Minibinder design against a Bdellovibrionota Zf-HC2 domain-containing protein

The binder covers a long, largely hydrophobic surface of the Zf-HC2 domain-containing protein from Bdellovibrionota. Two helical stretches, the loop between them and a trailing loop present a series of leucines, interspersed with charged side chains. The binder is a 92-residue minibinder with three helices.

Target sequence: MANFTDLELLILEKESVTCADVDALTYEYVEGELSESIRGRLDTHICSCEYCQENLWAYRETISLARELRDELQPVPTRVKQNLRKALNERLGLSLPLGDS

Starting binder sequence: QFVKSIKDFAEFVERLLEALFSNYLKKKMSKEEIKKVAKTVAMIYAKLLKRVAKNEGDEKFYLSEEEIQEKLKEIYEEMLDMLIKFEEEEKQ

Modelled complex:
Amino acid sequence: MANFTDLELLILEKESVTCADVDALTYEYVEGELSESIRGRLDTHICSCEYCQENLWAYRETISLARELRDELQPVPTRVKQNLRKALNERLGLSLPLGDS
Amino acid sequence: QFVKSIKDFAEFVERLLEALFSNYLKKKMSKEEIKKVAKTVAMIYAKLLKRVAKNEGDEKFYLSEEEIQEKLKEIYEEMLDMLIKFEEEEKQ
């Protein structure tokens, strides 16, 4: 017997699914963890919504990139890495070291 | 479960930038596509940074999750633009 979250229960009661509903269930949708009824309701919206289609594509690519992090990657120049850390410090309030090693 | 500190977070952010740029250089993704993925990365990593900062007891971490997401997206876009510009200049 499937146990629905509060959000899934609300979606079952709604007349139509919104972009926000899809965003909230994106992980479950991509991982195939939704019941057929909930998935079908999301599919109806997604089929006609370019915004949701693009967001799902980007989500899948993010997962794919996370798998690649164990592979050899082309390094970026050290100065760009330093600029990244500087931006993280200045804009996010972090205290990362900026050294070369 | 591999990111447990602010330092680990920064290193992971750096590696993901390398992955995005590598996919651009190998022509697996266009400039527009890497920026769309960077937006999603920023969303996920804003949640991660907030959790990690709370676990380290960083009392001065004021930003909301939404603010972190926006700033991280801007940072990624700027770093990607810089890398693409650098690559174009080396082709001369």
């Amino acid at each position: 017997m499937a146990n629905f979250t509060d959000l899934e229960l609300l979606i079952l009661e709604k007349e139509s699914v919104t972009c926000a509903d899809v965003d909230a269930l994106t992980y479950e949708y991509v991982e195939g963890e939704l019941s057929e009824s909930i998935r079908g309701r999301l599919d109806t919206h997604i089929c006609s919504c370019e915004y949701c289609q693009e967001n799902l594509w980007a989500y899948r690519e993010t997962i794919s990139l996370a798998r690649e992090l164990r592979d050899e990657l082309q390094p970026v120049p050290t100065r760009v890495k330093q600029n990244l850390r500087k931006a993280l410090n200045e804009r996010l309030g972090l205290s990362l070291p900026l050294g070369d090693s | 479960q591999f990111v447990k500190s602010i330092k680990d977070f920064a290193e992971f952010v750096e590696r993901l930038l390398e992955a995005l740029f590598s996919n651009y250089l190998k022509k697996k993704m266009s400039k527009e596509e890497i920026k769309k993925v960077a937006k999603t990365v920023a969303m996920i990593y804003a949640k991660l940074l907030k959790r990690v900062a709370k676990n380290e007891g960083d009392e001065k971490f004021y930003l909301s999750e939404e603010e972190i997401q926006e700033k991280l997206k801007e940072i990624y876009e700027e770093m990607l633009d810089m890398l693409i510009k650098f690559e174009e200049e080396e082709k001369q």

All structures and binding effects here are model predictions, and experiments might show something different. Each variant mutates the baseline, meaning the best binder so far, beginning with the starting sequence.

1. Summary for L16M with M43K: a large predicted improvement. In the binder's first helix, L16 rests against target L65, whereas M16 also reaches target T62 and A66. The longer, flexible side chain plausibly fits this helical face more fully. In helix 2, M43 has no lasting contact and K43 only grazes target D23 and N55. The contacts point to M16, although the mutations are not tested separately. Both enter the baseline.

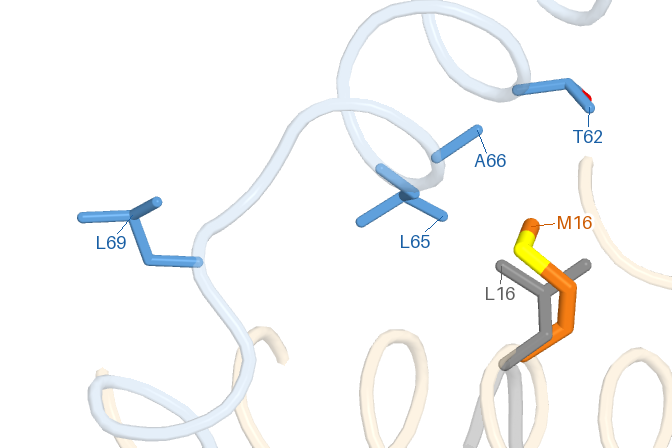
L16M beside target T62, L65, A66 and L69, with the old side chain in gray, the new one in orange and target residues in blue. Throughout, dashed lines are the polar contacts of just the one model drawn; a bond that most other predictions lack is treated as absent in the text.

2. Effect on affinity of E74Q with M82L: essentially none expected. Both positions lie in helix 3. Residue 74 skims target R91 before and after, and residue 82 does the same at target V80 and N83. Such light contacts probably leave little to gain or lose. The baseline stays.

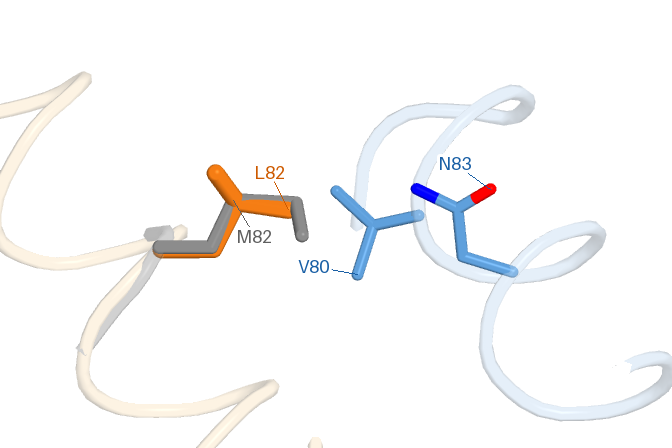
M82L beside target V80 and N83.

3. E18A and L83P, placed in the baseline, shift predicted binding sharply for the worse. E18 in helix 1 forms salt bridges with target R70 and K81 and leans on V76, while alanine only brushes target Q74 and V76. L83 covers target V76 and V80, but proline loses both contacts and may also distort helix 3. Either mutation could be responsible, and neither is kept.

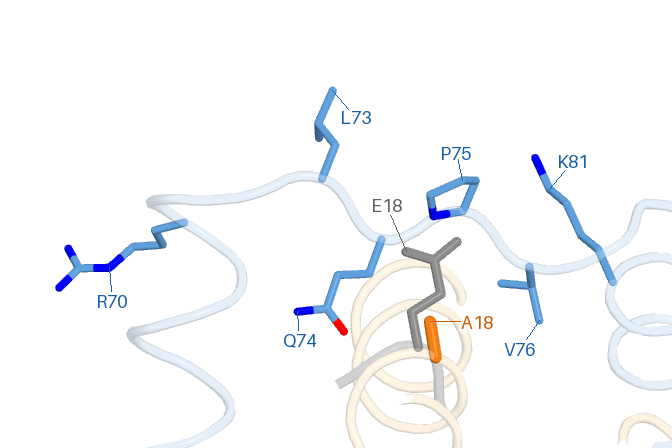
E18A among target R70, Q74, V76 and K81.

4. Predicted binding strength for the I44V, F61A variant seems about level with the baseline. In helix 2, I44 sits against target Y59 and T62, and the shorter valine just reaches Y59. In a binder loop, alanine gives up the contact of F61 with target L94. The contacts do not explain why these losses cost so little. The baseline is unchanged.

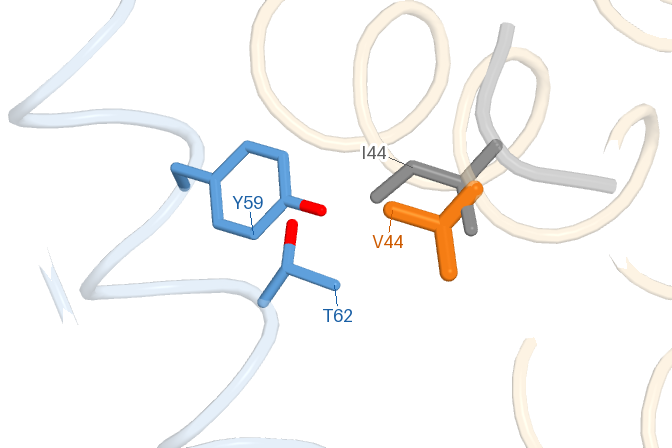
I44V beside target Y59 and T62.

5. The R15Q, E33D variant is predicted to engage the target less strongly than the baseline. R15 in helix 1 hydrogen-bonds to the target backbone at A66 and E68, whereas glutamine simply lies against target L69. In helix 2, the shorter D33 loses the contact that E33 makes with target W57. Reduced reach at either site may account for the decline, and both mutations are dropped.

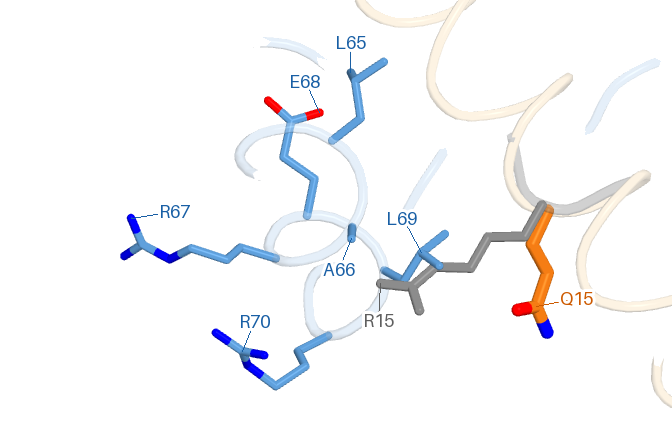
R15Q along target residues L65 to R70.

6. Summary for S22T with E74M: a neutral change in predicted binding. T22 in helix 1 keeps the serine's hydrogen bond to the backbone of target Q74. It loses contact with target L73, which binder E18 picks up, perhaps in compensation. M74, like the glutamate, hardly meets target R91. Neither is carried forward.

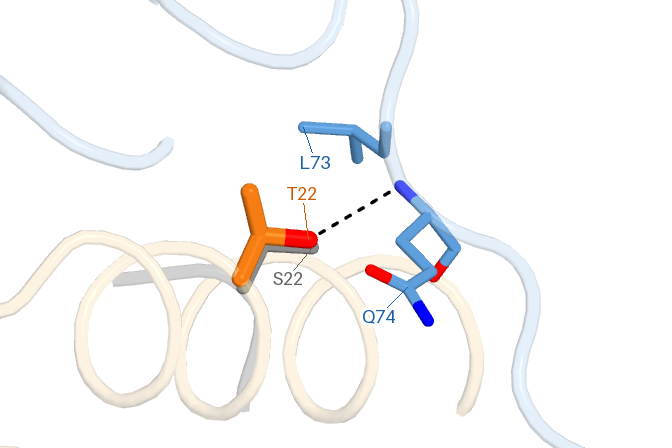
S22T beside target L73 and Q74.

7. Predicted effect on affinity of A19Y with M79L: strongly detrimental. In the baseline, A19 in helix 1 nestles against target L65 and L73, and M79 in helix 3 meets target N83 and L84. The variant cannot be placed reliably on the target, so its contacts are unknown. A rigid ring may crowd position 19, or branched leucine may fit poorly at 79. The baseline stands.

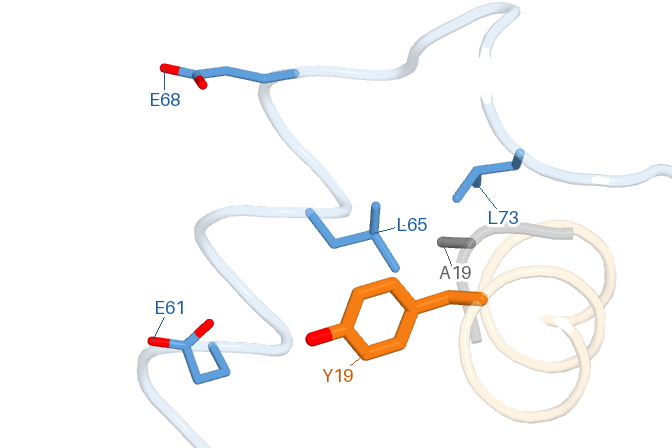
A19Y with target E61, L65, E68 and L73.

8. I6W, E14I and L83F, added to the baseline, shift modelled binding very unfavorably. In helix 1, W6 retains the isoleucine's contacts with target L94 and L96. I14 touches target K81 and L84 but cannot replace the salt bridge from E14 to target R85. F83 meets target P77 instead of V76 and V80. The lost charge pair and the bulky rings are all possible causes, and all three mutations are discarded.

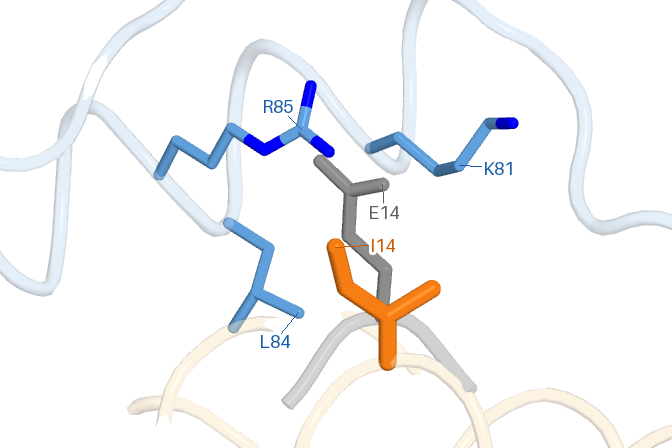
E14I beside target K81, L84 and R85.

9. Computed binding strength for the A19R, F61M variant appears close to that of the baseline. R19 keeps the alanine's contacts with target L65 and L73, adds A66 and hydrogen-bonds to the L65 backbone. M61 only skirts target L92 and L94, where F61 rests on L94. Position 19 can evidently hold a long, flexible side chain, so size alone is unlikely to explain variant 7. The baseline is retained.

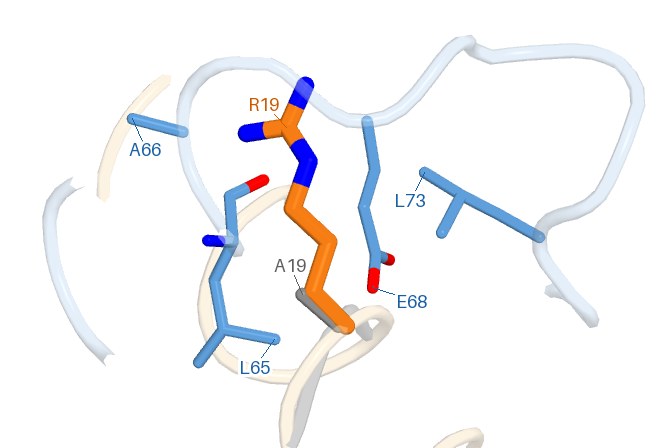
A19R among target L65, A66, E68 and L73.

10. The M16V, L49F variant is expected to engage the target more weakly than the baseline. V16 loses the methionine's contacts with target T62, L65 and A66, while F49 in helix 2 turns a marginal contact with target L94 into a firmer one. Together with variant 1, this suggests that position 16 needs reach, which short, branched valine lacks. Neither mutation is kept.

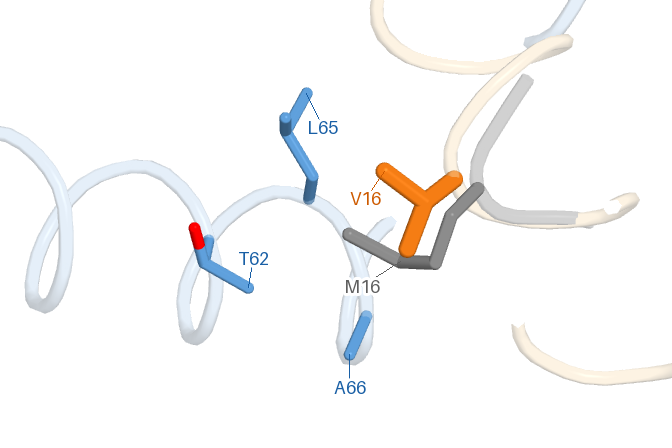
M16V beside target T62, L65 and A66.

11. Summary for K7E with M29Y: a predicted improvement. In the loop after helix 1, M29 scarcely reaches target E61. Y29 spreads over target W57, E61 and L65 and hydrogen-bonds to E61, so a ring with a hydroxyl appears well suited to this partly polar patch. In helix 1, E7 contacts target P97, where K7 only brushes target L96. Either may contribute, and both join the baseline.

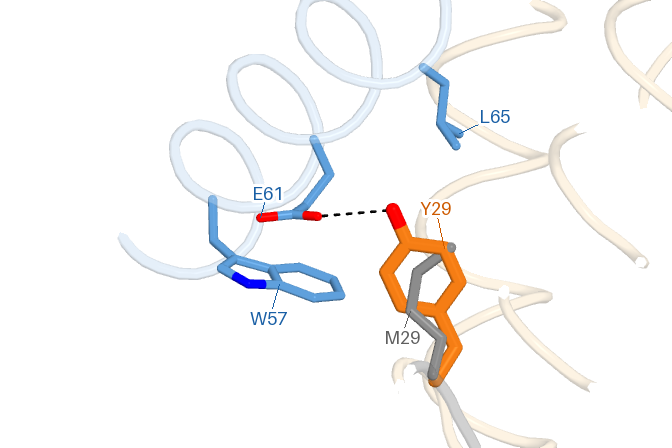
M29Y beside target W57, E61 and L65.

12. Expected effect on affinity of E7F, K28H and K36S: severely detrimental. In the baseline, E7 touches target P97, the loop residue K28 pairs with target E61, and K36 in helix 2 pairs with target E54. No dependable bound arrangement emerges for the variant. Removing lysines that face an acidic helix is a plausible cause, though E7F cannot be excluded. None is adopted.

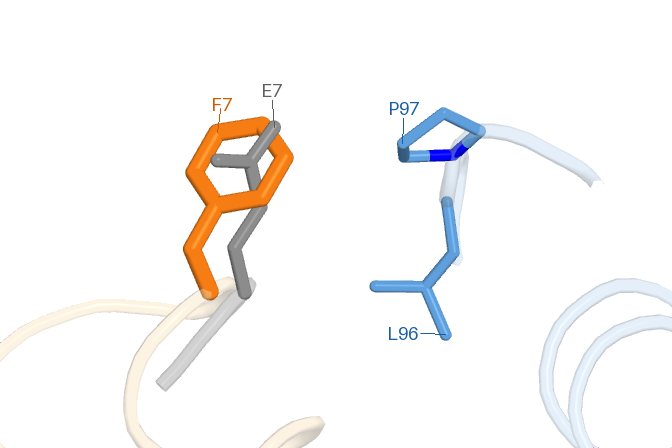
E7F near target L96 and P97, with the variant laid onto the earlier design's pose.

13. V37T, L72Q and E74A, introduced into the baseline, weaken predicted binding greatly. Beforehand, V37 in helix 2 lies against target W57 and E61, L72 in helix 3 meets target L92, and E74 now has a salt bridge to target R91. The variant's placement is too uncertain to assign contacts. Since position 74 tolerates losing its charge in variants 2 and 6, added polarity at 37 or 72 is the likelier problem. The baseline holds.

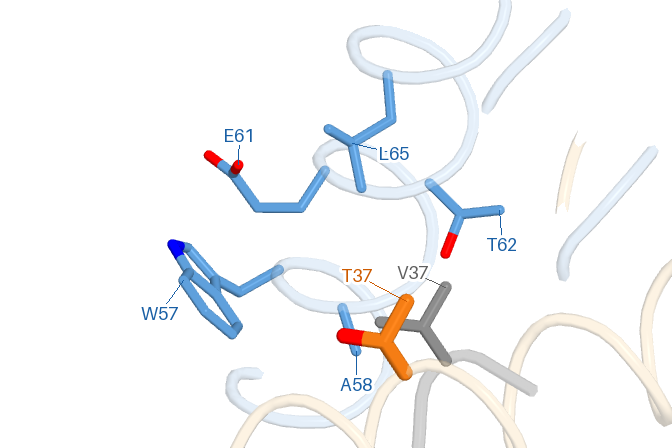
V37T with target W57, A58, E61, T62 and L65.

14. Modelled binding strength for the E11A, R15D, Y29L variant seems lower than for the baseline. A11 in helix 1 gives up only a faint contact with target R85. D15 gains a salt bridge to target R70 but loses the arginine's hydrogen bonds, in this baseline to the backbone of target L69 and D71. L29 still touches target W57 and E61, without the tyrosine's hydrogen bond or its reach to target L65. The new charge pair apparently cannot offset the losses, and the variant is set aside.

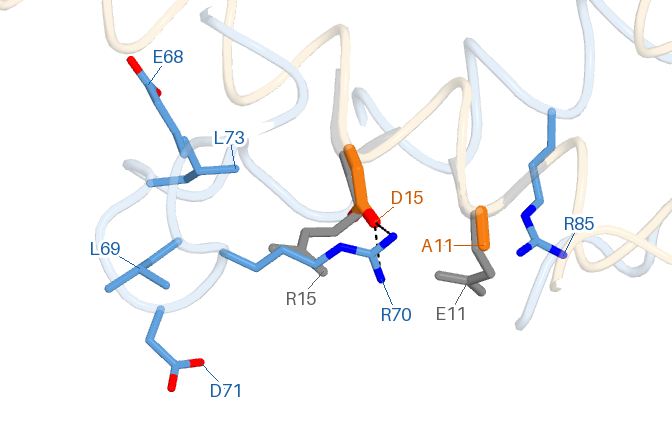
R15D and E11A with target L69, R70, D71 and R85.

15. The T40S, Y45E, K71R variant is predicted to engage the target more strongly than the baseline. In helix 2, T40 rests on target A58 and Y59, while S40 stays on A58 and hydrogen-bonds to its backbone and to target T62. Y45E removes a glancing contact with target L69. In helix 3, K71 lies along target R91 and L92, and R71 keeps L92 while hydrogen-bonding to the R91 backbone. The new hydrogen bonds may explain the gain, though no mutation is isolated. All three are carried forward.

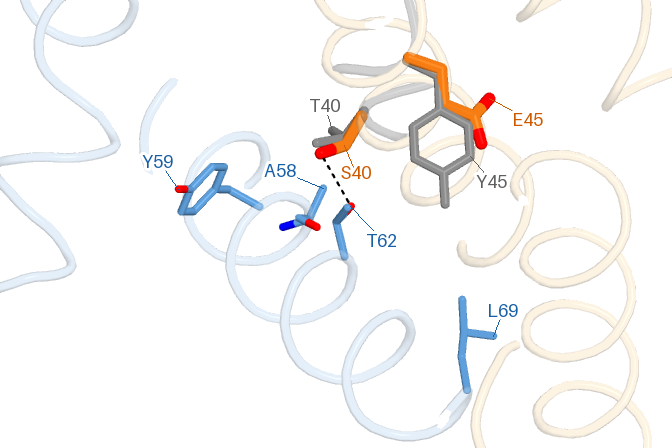
T40S and Y45E with target A58, Y59, T62 and L69.

16. Summary for L20M, L25F and Y29M: a predicted setback. In helix 1, M20 has a looser hold on target L65 than leucine does, while F25 moves from the leucine's slight contact to a closer one with target Q74. M29 still meets target E61 but loses the hydrogen bond and the contact with target W57. The salt bridge from binder K28 to target E61 also disappears, as in variant 14, suggesting that Y29 helps position the loop. None is kept.

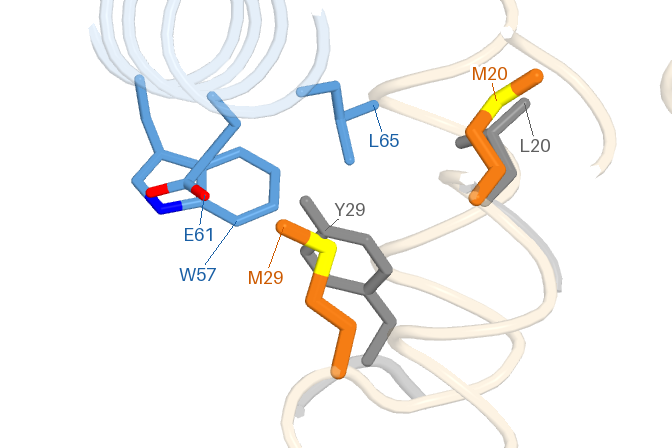
Y29M and L20M beside target W57, E61 and L65.

The best design overall is variant 15, which carries K7E, L16M, M29Y, T40S, M43K, Y45E and K71R. It is predicted to bind far better than the starting design, and its interface is modelled with confidence.

Final binder sequence: QFVKSIEDFAEFVERMLEALFSNYLKKKYSKEEIKKVAKSVAKIEAKLLKRVAKNEGDEKFYLSEEEIQERLKEIYEEMLDMLIKFEEEEKQ

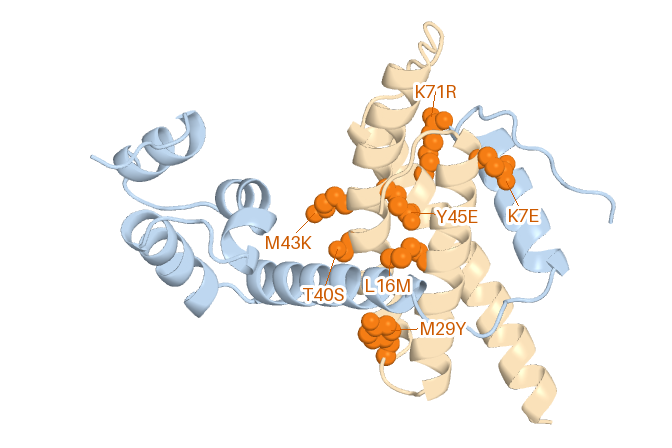
The whole final complex, with the target in pale blue, the binder in pale orange and side chains that differ from the start as orange spheres.

The predictions favor a binder that keeps the target's hydrophobic surface covered. Long, flexible methionine suits position 16, which finally contacts target L65, A66 and L69, with binder F12, A19 and L20 alongside. Binder V37 meets target W57, and binder L72, I75, M79 and L83 cover the target stretch from V76 to L92. Binder I6, F9 and A10 extend this cover to target L94 and L96.

Among polar groups, the predictions favor tyrosine at 29 for target W57 and E61, serine at 40 for target A58 and T62, and arginines at 15 and 71 for the target backbone. Charges are complementary in the final model: binder K28, K36 and K43 pair with target E61, E54 and D23, while binder E7 and E78 pair with target R85 and R91. Binder positions 22, 44, 61 and 82 tolerate the substitutions tried, without evident gain.

The predictions disfavor shortening residue 15 or 16, replacing Y29, removing the charges at 14, 18, 28 or 36, making 37 or 72 polar, combining A19Y with M79L, and putting proline or phenylalanine at 83. Each of these comes from variants with several mutations, so the warnings are firmest where the pattern recurs, at binder positions 15, 29 and 83.